# A minibinder against a HicB-like antitoxin

The target is a HicB-like antitoxin domain protein from the Patescibacteria group: MKYKNTLNKGSVRYIIFKENTTWYGVALEFNIVEEGDTPVEVMASLFEAIDGYVETARMLKTRPMPLNQIPDKEYRDLWTALEKNKTEKITQQKQIYSFGYNNPFKFRAPAFAS

The starting binder has 79 residues: MSEEDKDIEVDYSYYIGKMRELIREGLSKKEASVIALYMVSFIQNPNDKELDERAKEYLSPEQFEKAKEEAKKLRKELL

Computed backbone of the complex, before any changes:
């Protein structure tokens, strides 16, 4: 099986980091990039975008590839570096607020209400 | 190798940008997200008639035709 994510199963890797004066949130398998003034705002915005992306993919019953994109090299490399230093302190490369796995497939996502 | 020939790289950052544009124009988040993801999916595989039928469940005929025409133009630019 080539695709780890389907409409009902999988997970999405995310990274919340600061570059210069701006916070960024990336969803690797979806190539979604959010930006904002604070890491909490960006993380909330990113997770909402991840949920909405999966909800829409389910509505359209898309094939698996939109859920299994190849991430941009910069973010692939950043994830690999963070995974190697997954103990406590992981701020050597960029100012990292959080990284990990988000599972939008586990239950139905909230609608895009706000 | 044959997988690389089938794996047309599509910039899904377009999805987020297009969705935001449509919301600014007054469409609901639901309509905007359907249009944006439909367009990206069409660019990857323009011959998926089931995709067209599903998008029509959520979009008016005018919205659907506009999205499809725009996606055709974008696909030509990427080829």
């Amino acid at each position: 099986m080539k695709y780890k994510n389907t409409l009902n199963k999988g997970s999405v890797r995310y990274i919340i980091f600061k570059e210069n004066t701006t916070w960024y949130g990336v969803a690797l398998e979806f190539n979604i990039v959010e930006e904002g003034d604070t890491p909490v705002e960006v993380m909330a915005s990113l997770f909402e975008a991840i949920d909405g992306y999966v909800e829409t993919a389910r509505m359209l019953k898309t094939r698996p590839m939109p859920l299994n994109q190849i991430p941009d090299k910069e973010y692939r490399d950043l994830w690999t570096a963070l995974e190697k230093n997954k103990t406590e302190k992981i701020t050597q490369q960029k100012q990292i607020y959080s990284f990990g796995y988000n599972n939008p497939f586990k239950f139905r996502a909230p609608a895009f209400a706000s | 190798m044959s997988e690389e020939d089938k794996d047309i790289e599509v910039d899904y950052s377009y999805y987020i940008g297009k969705m935001r544009e449509l919301i600014r124009e007054g469409l609901s988040k639901k309509e905007a997200s359907v249009i944006a993801l439909y367009m990206v999916s069409f660019i990857q595989n323009p011959n998926d008639k089931e995709l067209d039928e599903r998008a029509k469940e959520y979009l008016s005929p005018e919205q659907f035709e506009k999205a499809k025409e725009e996606a055709k133009k974008l696909r030509k630019e990427l080829l």

The site centres on a target helix bearing Glu48, Tyr53, Thr56, Met59 and Leu60. Nearby lie a strand with Ile32 and Glu34, the stretch from Thr62 to Gln69, and Phe112 near the chain's end. The binder meets these with three helices and adjoining loops.

All structures and outcomes here are computed, not measured, so real binding may differ. Each mutant is compared with the parent, the best design so far.

## The target's strand and central helix

Problem: Assume the binder takes Ile16 to Tyr and Asp48 to Glu. Is binding predicted to drop?

Solution: Yes, it is predicted to drop. In helix 1, Ile16 packs against the target's Ile32. Tyrosine keeps that contact, reaches the target's Ala49 and hydrogen-bonds to its Glu34. In a binder loop, Glu48 brushes the target's Thr62 and Arg63, where aspartate has no steady partner. These added contacts do not explain the loss, and either substitution could be responsible.

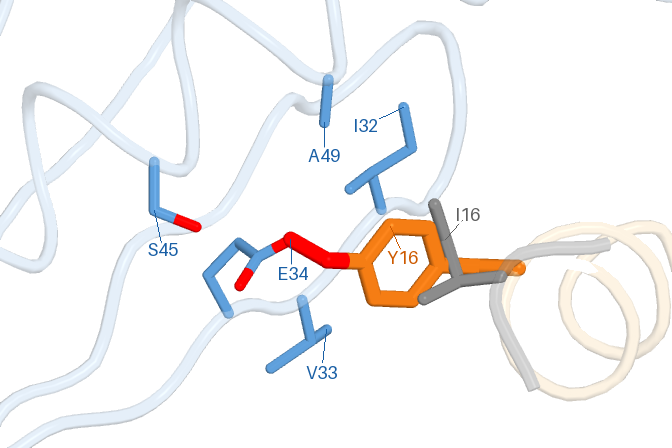
Ile16 to Tyr near the target's Ile32, Glu34 and Ala49, with the old side chain gray, the new one orange and target residues blue. These views use one predicted model apiece and draw its polar contacts as dashes; some don't hold up in repeat predictions, and the text doesn't count them.

Problem: True or false: Ser41 to Leu with Ala55 to Asp would cost the binder some of its binding.

Solution: True, the predicted loss is large. Ser41 in helix 2 only grazes the target's Thr62, as Ala55 in helix 3 does its Leu60. The mutant has no reliable placement on the target. Leucine may be too bulky, or aspartate may bring charge into a nonpolar setting.

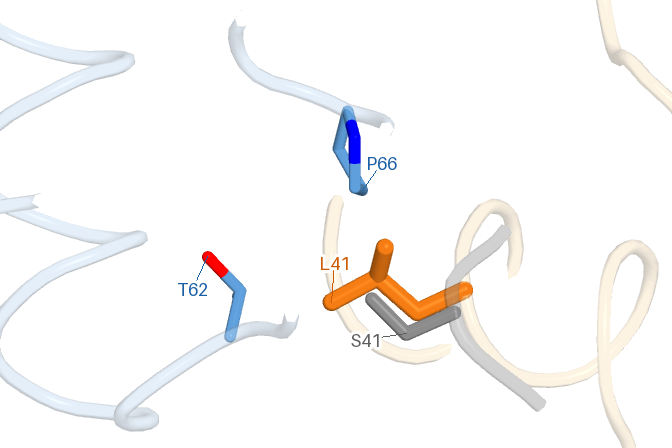
Ser41 to Leu, with the target's Thr62 and Pro66.

Problem: Does Ser33 to Asn reduce the binder's affinity?

Solution: Yes, it reduces the predicted affinity. From helix 2, Ser33 packs against the target's Thr56 and hydrogen-bonds to it. Asparagine keeps only the packing, and the binder shifts. A few new contacts form, but binder Tyr12 leaves the target's Tyr53, and two salt bridges break: binder Arg20 with target Glu34, and binder Lys29 with target Glu48. The longer side chain probably cannot bond at the spacing that suits serine.

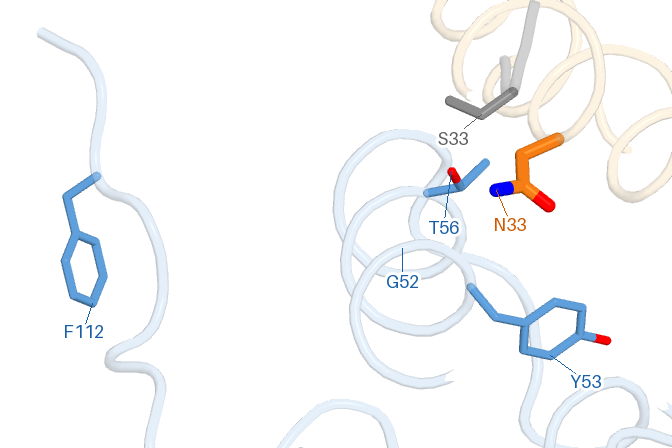
Ser33 to Asn beside the target's Gly52, Tyr53 and Thr56.

## The binder's first helix

Problem: Should the binder's Tyr15 to Glu, paired with Tyr58 to Ile, be avoided?

Solution: Yes, predicted binding falls steeply. In the parent, Tyr15 rests on the target's Tyr53, and Tyr58 in helix 3 on its Met59. The mutant finds no dependable pose. Two rings are gone, one replaced by a charge, and either loss might be to blame.

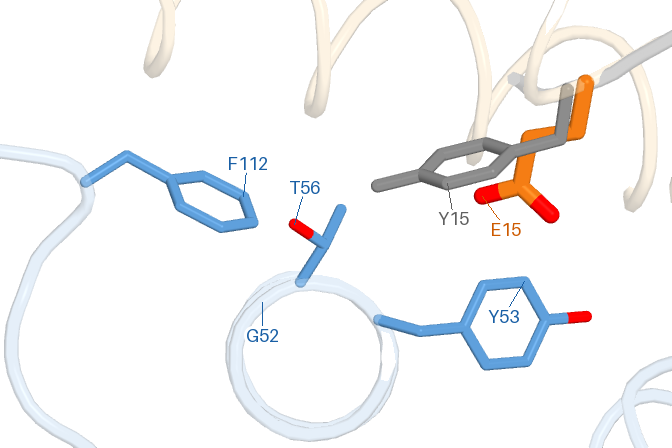
Tyr15 to Glu, laid onto the parent's pose, with the target's Tyr53, Thr56 and Phe112.

Problem: Assume the binder takes only Tyr15 to Phe. Is binding predicted to drop?

Solution: Yes, a sharp drop is predicted. Phenylalanine keeps the ring that meets the target's Tyr53, yet the complex is no longer modelled with confidence. This suggests the hydroxyl matters, although it shows no hydrogen bond to the target, so the contacts leave the reason open.

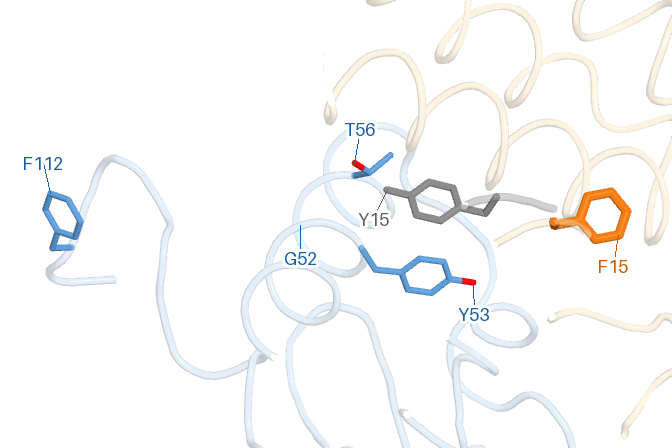
Tyr15 to Phe near the target's Tyr53, Thr56 and Phe112.

Problem: True or false: Arg20 to Phe would cost the binder some of its binding.

Solution: True, much of the predicted binding is lost. Arg20 forms a salt bridge with the target's Glu34. Phenylalanine offers that carboxylate neither a positive charge nor a hydrogen bond, which probably explains why the mutant has no convincing pose.

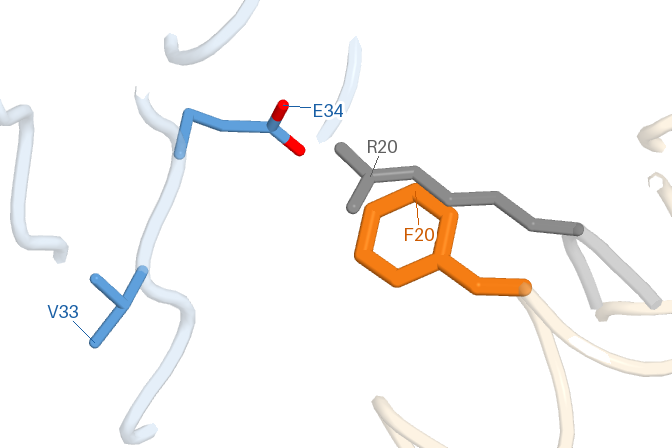
Arg20 to Phe opposite the target's Val33 and Glu34.

## The target's Tyr53, Met59 and Leu60

Problem: Does Tyr58 to Leu reduce the binder's affinity?

Solution: Yes, modelled affinity goes down. Leucine keeps tyrosine's contact with the target's Met59 and adds its Leu60, while elsewhere binder Tyr12 loses the target's Tyr53. A broad ring may suit methionine better than a branched chain does, though the contacts alone do not show this.

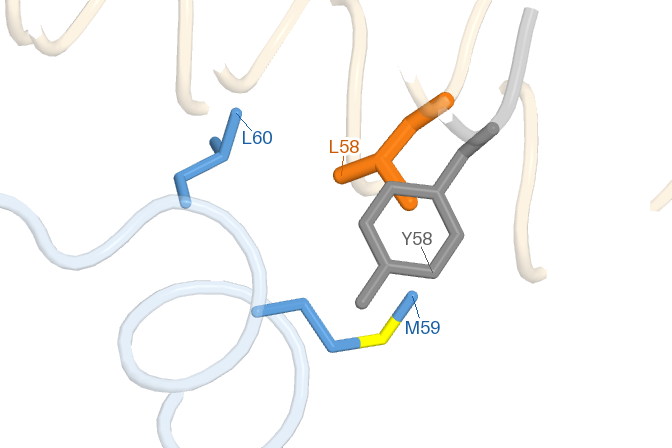
Tyr58 to Leu against the target's Met59 and Leu60.

Problem: Should the binder's Glu9 to Pro, together with Lys30 to Trp, be avoided?

Solution: Yes, binding is expected to weaken. Glu9 sits in a loop with no steady target partner, and Lys30 in helix 2 lies against the target's Met59. The mutant's position is uncertain. Proline could restrict the loop, or tryptophan could crowd the interface.

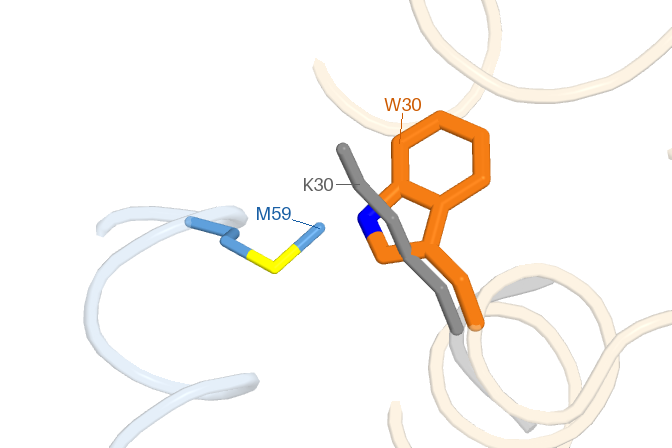
Lys30 to Trp beside the target's Met59.

Problem: Assume the binder takes Tyr12 to Leu and Tyr38 to Leu. Is binding predicted to drop?

Solution: Yes, and by a wide margin, with no trustworthy pose predicted. From its loop, Tyr12 spans the target's Tyr53, Pro66 and Gln69, whereas Tyr38 in helix 2 scarcely reaches its Leu60. Losing the ring at 12 is the likelier cause, but Tyr38 might support the binder's own fold.

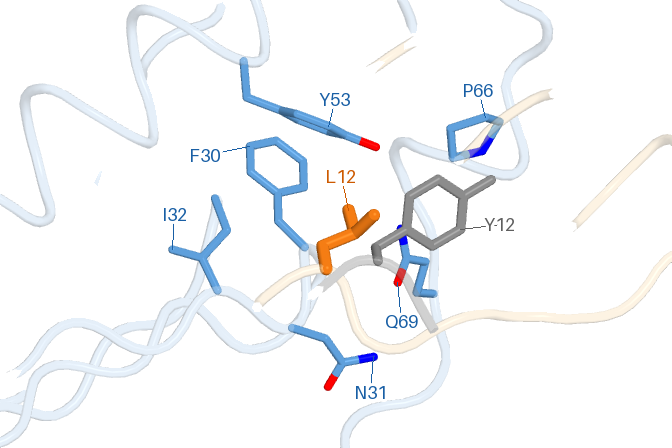
Tyr12 to Leu among the target's Tyr53, Pro66 and Gln69.

Problem: True or false: Leu37 to Ser would cost the binder some of its binding.

Solution: True, the computed loss is severe. Leu37 in helix 2 nestles among the target's Tyr53, Thr56, Ala57 and Leu60. With serine, the binder no longer docks reliably. A small polar side chain presumably leaves this largely nonpolar hollow unfilled.

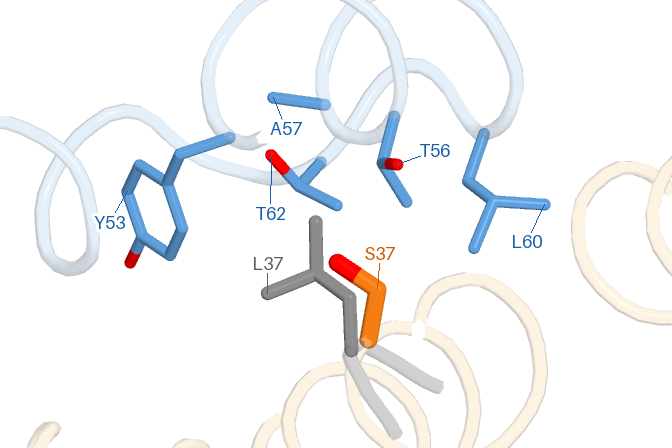
Leu37 to Ser facing the target's Tyr53, Thr56, Ala57 and Leu60.

Problem: Do Met19 to Thr and Arg54 to Leu together reduce the binder's affinity?

Solution: Yes, predicted affinity declines. Arg54 in helix 3 packs against the target's Leu60 and Lys61, close to the lysine's like charge. Leucine keeps both contacts and removes the charge, which ought to help. Neither residue at 19, in helix 1, steadily touches the target. The contacts offer no explanation, though threonine might unsettle its helix.

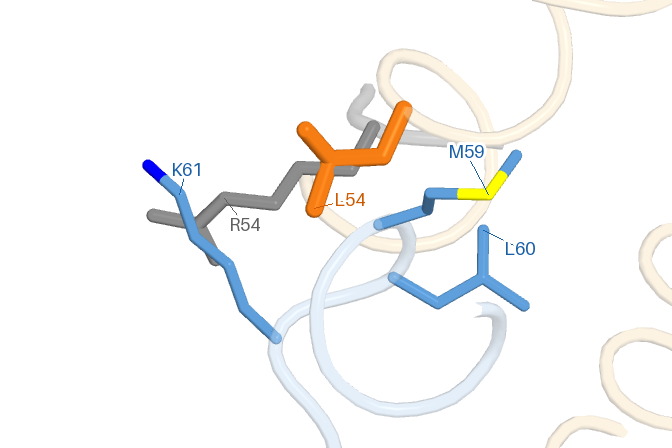
Arg54 to Leu alongside the target's Met59, Leu60 and Lys61.

## Around the target's Phe112 and Ile32

Problem: Should the binder's Lys30 to Pro be avoided?

Solution: No, it boosts predicted binding, and this mutant becomes the parent. Lysine's contact with the target's Met59 gives way to a light touch on its Phe112. Binder Met19 now packs against Phe112 too, and binder Tyr12 trades the target's Tyr53 for its Asn31. Proline is often tolerated near the start of a helix, and its compact ring may let the binder settle closer to Phe112.

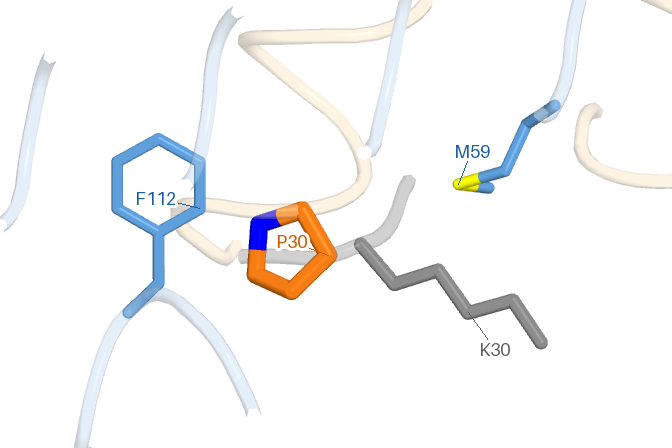
Lys30 to Pro, with the target's Met59 and Phe112.

Problem: Assume the binder takes Ile16 to Trp and Asn45 to Lys. Is binding predicted to drop?

Solution: No, it is predicted to rise, and both substitutions are kept. Tryptophan retains the target's Ile32, extends over its Glu34 and Ala49, and hydrogen-bonds to the backbone of its Val33. Loop residue Lys45 packs against the target's Arg63 despite their like charges, where asparagine hardly touches. Binder Tyr12 exchanges the target's Asn31 for its Met65. The broad indole is a plausible source of the gain, but neither it nor the earlier tyrosine at 16 is tested alone.

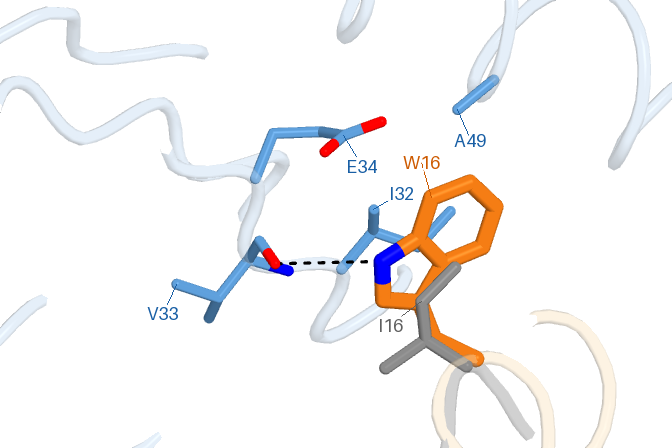
Ile16 to Trp against the target's Ile32, Val33, Glu34 and Ala49.

Problem: True or false: Lys29 to Asn would cost the binder some of its binding.

Solution: True, predicted binding suffers greatly. From helix 2, Lys29 forms a salt bridge with the target's Glu48 and packs against its Phe112. Asparagine does neither, and binder Tyr12, Trp16 and Met19 each lose a contact. The position seems to need both length and positive charge.

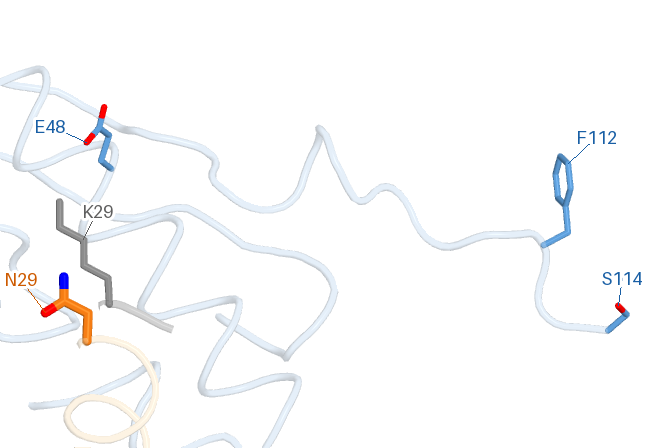
Lys29 to Asn near the target's Glu48 and Phe112.

## The target's stretch from Leu60 to Gln69

Problem: Do Ser13 to Ala and Ala55 to His together reduce the binder's affinity?

Solution: Yes, expected affinity falls a long way, and no credible pose emerges. In the parent, loop residue Ser13 skims the target's Asn31 and Gln69, and Ala55 its Leu60. Both mutants that enlarge Ala55 fare badly, hinting at tight space, but each carries a second substitution.

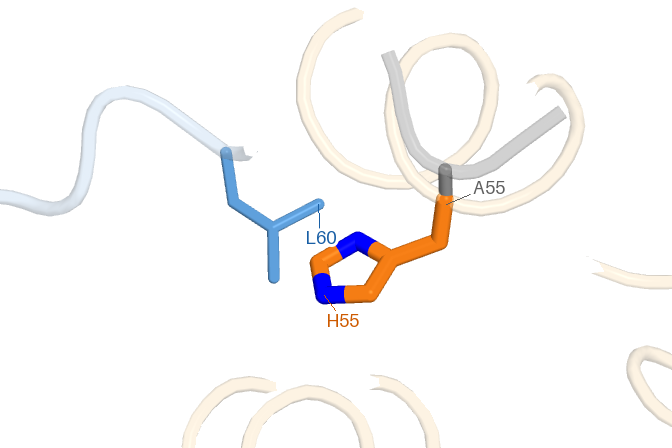
Ala55 to His next to the target's Leu60.

Problem: Should the binder's Gln44 to Trp be avoided?

Solution: No, predicted binding improves, giving a new parent. At the end of helix 2, Gln44 only brushes the target's Arg63 and Met65. Tryptophan lies against its Met65, Pro66 and Gln69, probably giving that patch better nonpolar cover. Binder Tyr12 gives up the target's Met65 and Gln69, and binder Leu37 its Thr62. Meanwhile binder Tyr15 reaches the target's Ile32, and binder Trp16 and Ser41 hydrogen-bond to its Glu34 and Thr62, respectively.

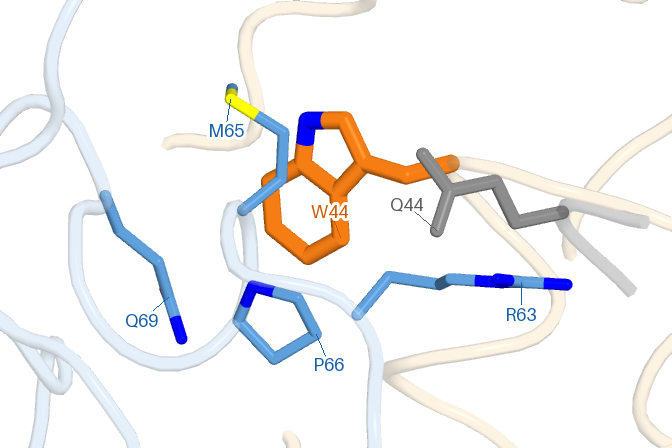
Gln44 to Trp by the target's Arg63, Met65, Pro66 and Gln69.

Problem: Assume the binder takes Leu37 to Tyr and Lys45 to Trp. Is binding predicted to drop?

Solution: No, a rise is predicted, and both are carried forward. Tyr37 keeps leucine's contacts with the target's Tyr53, Thr56, Ala57 and Leu60, and adds packing and a hydrogen bond with its Thr62. Trp45 stays against the target's Arg63, now without a like charge, and extends to its Met65 and Pro66. Binder Val10 joins that patch, and binder Asp7 hydrogen-bonds to the target's Tyr3. In exchange, binder Ser41 loses its bond to the target's Thr62, Trp44 leaves its Met65, and Ser33 packs less against its Thr56. Either new ring, or both, may account for the gain.

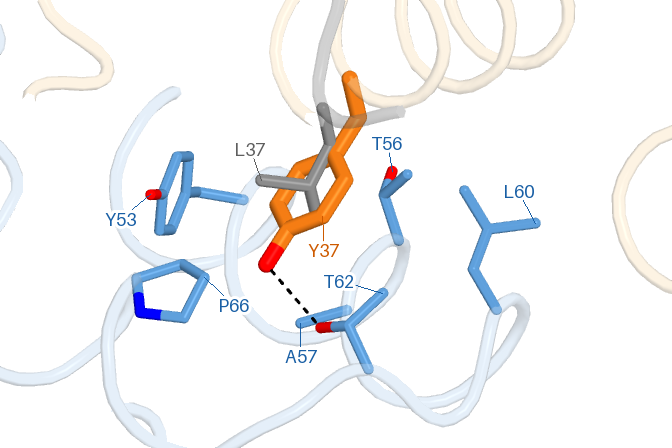
Leu37 to Tyr among the target's Tyr53, Thr56, Ala57, Leu60 and Thr62.

## The whole interface

This last mutant is the best design, with a confidently modelled interface and far better predicted binding than the start. It carries Ile16 to Trp, Lys30 to Pro, Leu37 to Tyr, Gln44 to Trp and Asn45 to Trp.

Its sequence is: MSEEDKDIEVDYSYYWGKMRELIREGLSKPEASVIAYYMVSFIWWPNDKELDERAKEYLSPEQFEKAKEEAKKLRKELL

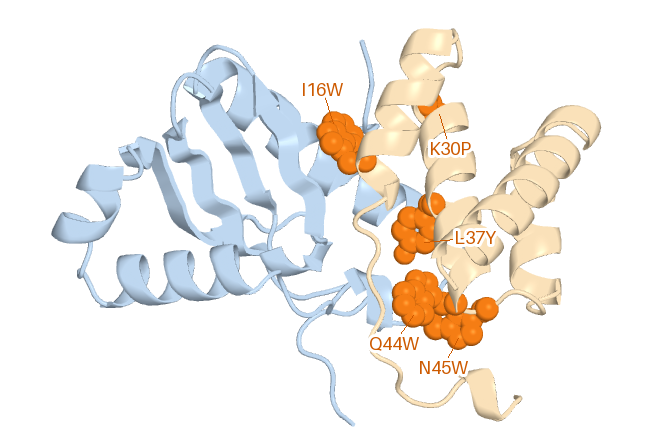
The final complex, with the target pale blue, the binder pale orange and the side chains that differ from the start as orange spheres.

What does this target want? The predictions favor a large side chain at binder position 37, filling the hollow between the target's Tyr53 and Leu60, with tyrosine also able to bond to its Thr62. They favor tryptophan at 16, against the target's strand, and at 44 or 45, by its Met65 and Pro66. The gains at 16, 37 and 45 come from paired substitutions, and Trp44, though helpful when introduced, is not among the final design's main contacts.

The predictions also favor keeping binder Tyr15 on the target's Tyr53, Tyr58 on its Met59 and probably Tyr12 by its Pro66 and Gln69. Binder Arg20 and Lys29 supply long, positive side chains for the target's Glu34 and Glu48. Small residues suit binder positions 33, where serine bonds to the target's Thr56, and 30, where proline beats lysine.

They argue against removing either positive charge, shrinking position 37, lengthening Ser33, dropping the hydroxyl of Tyr15 and, less certainly, enlarging Ala55.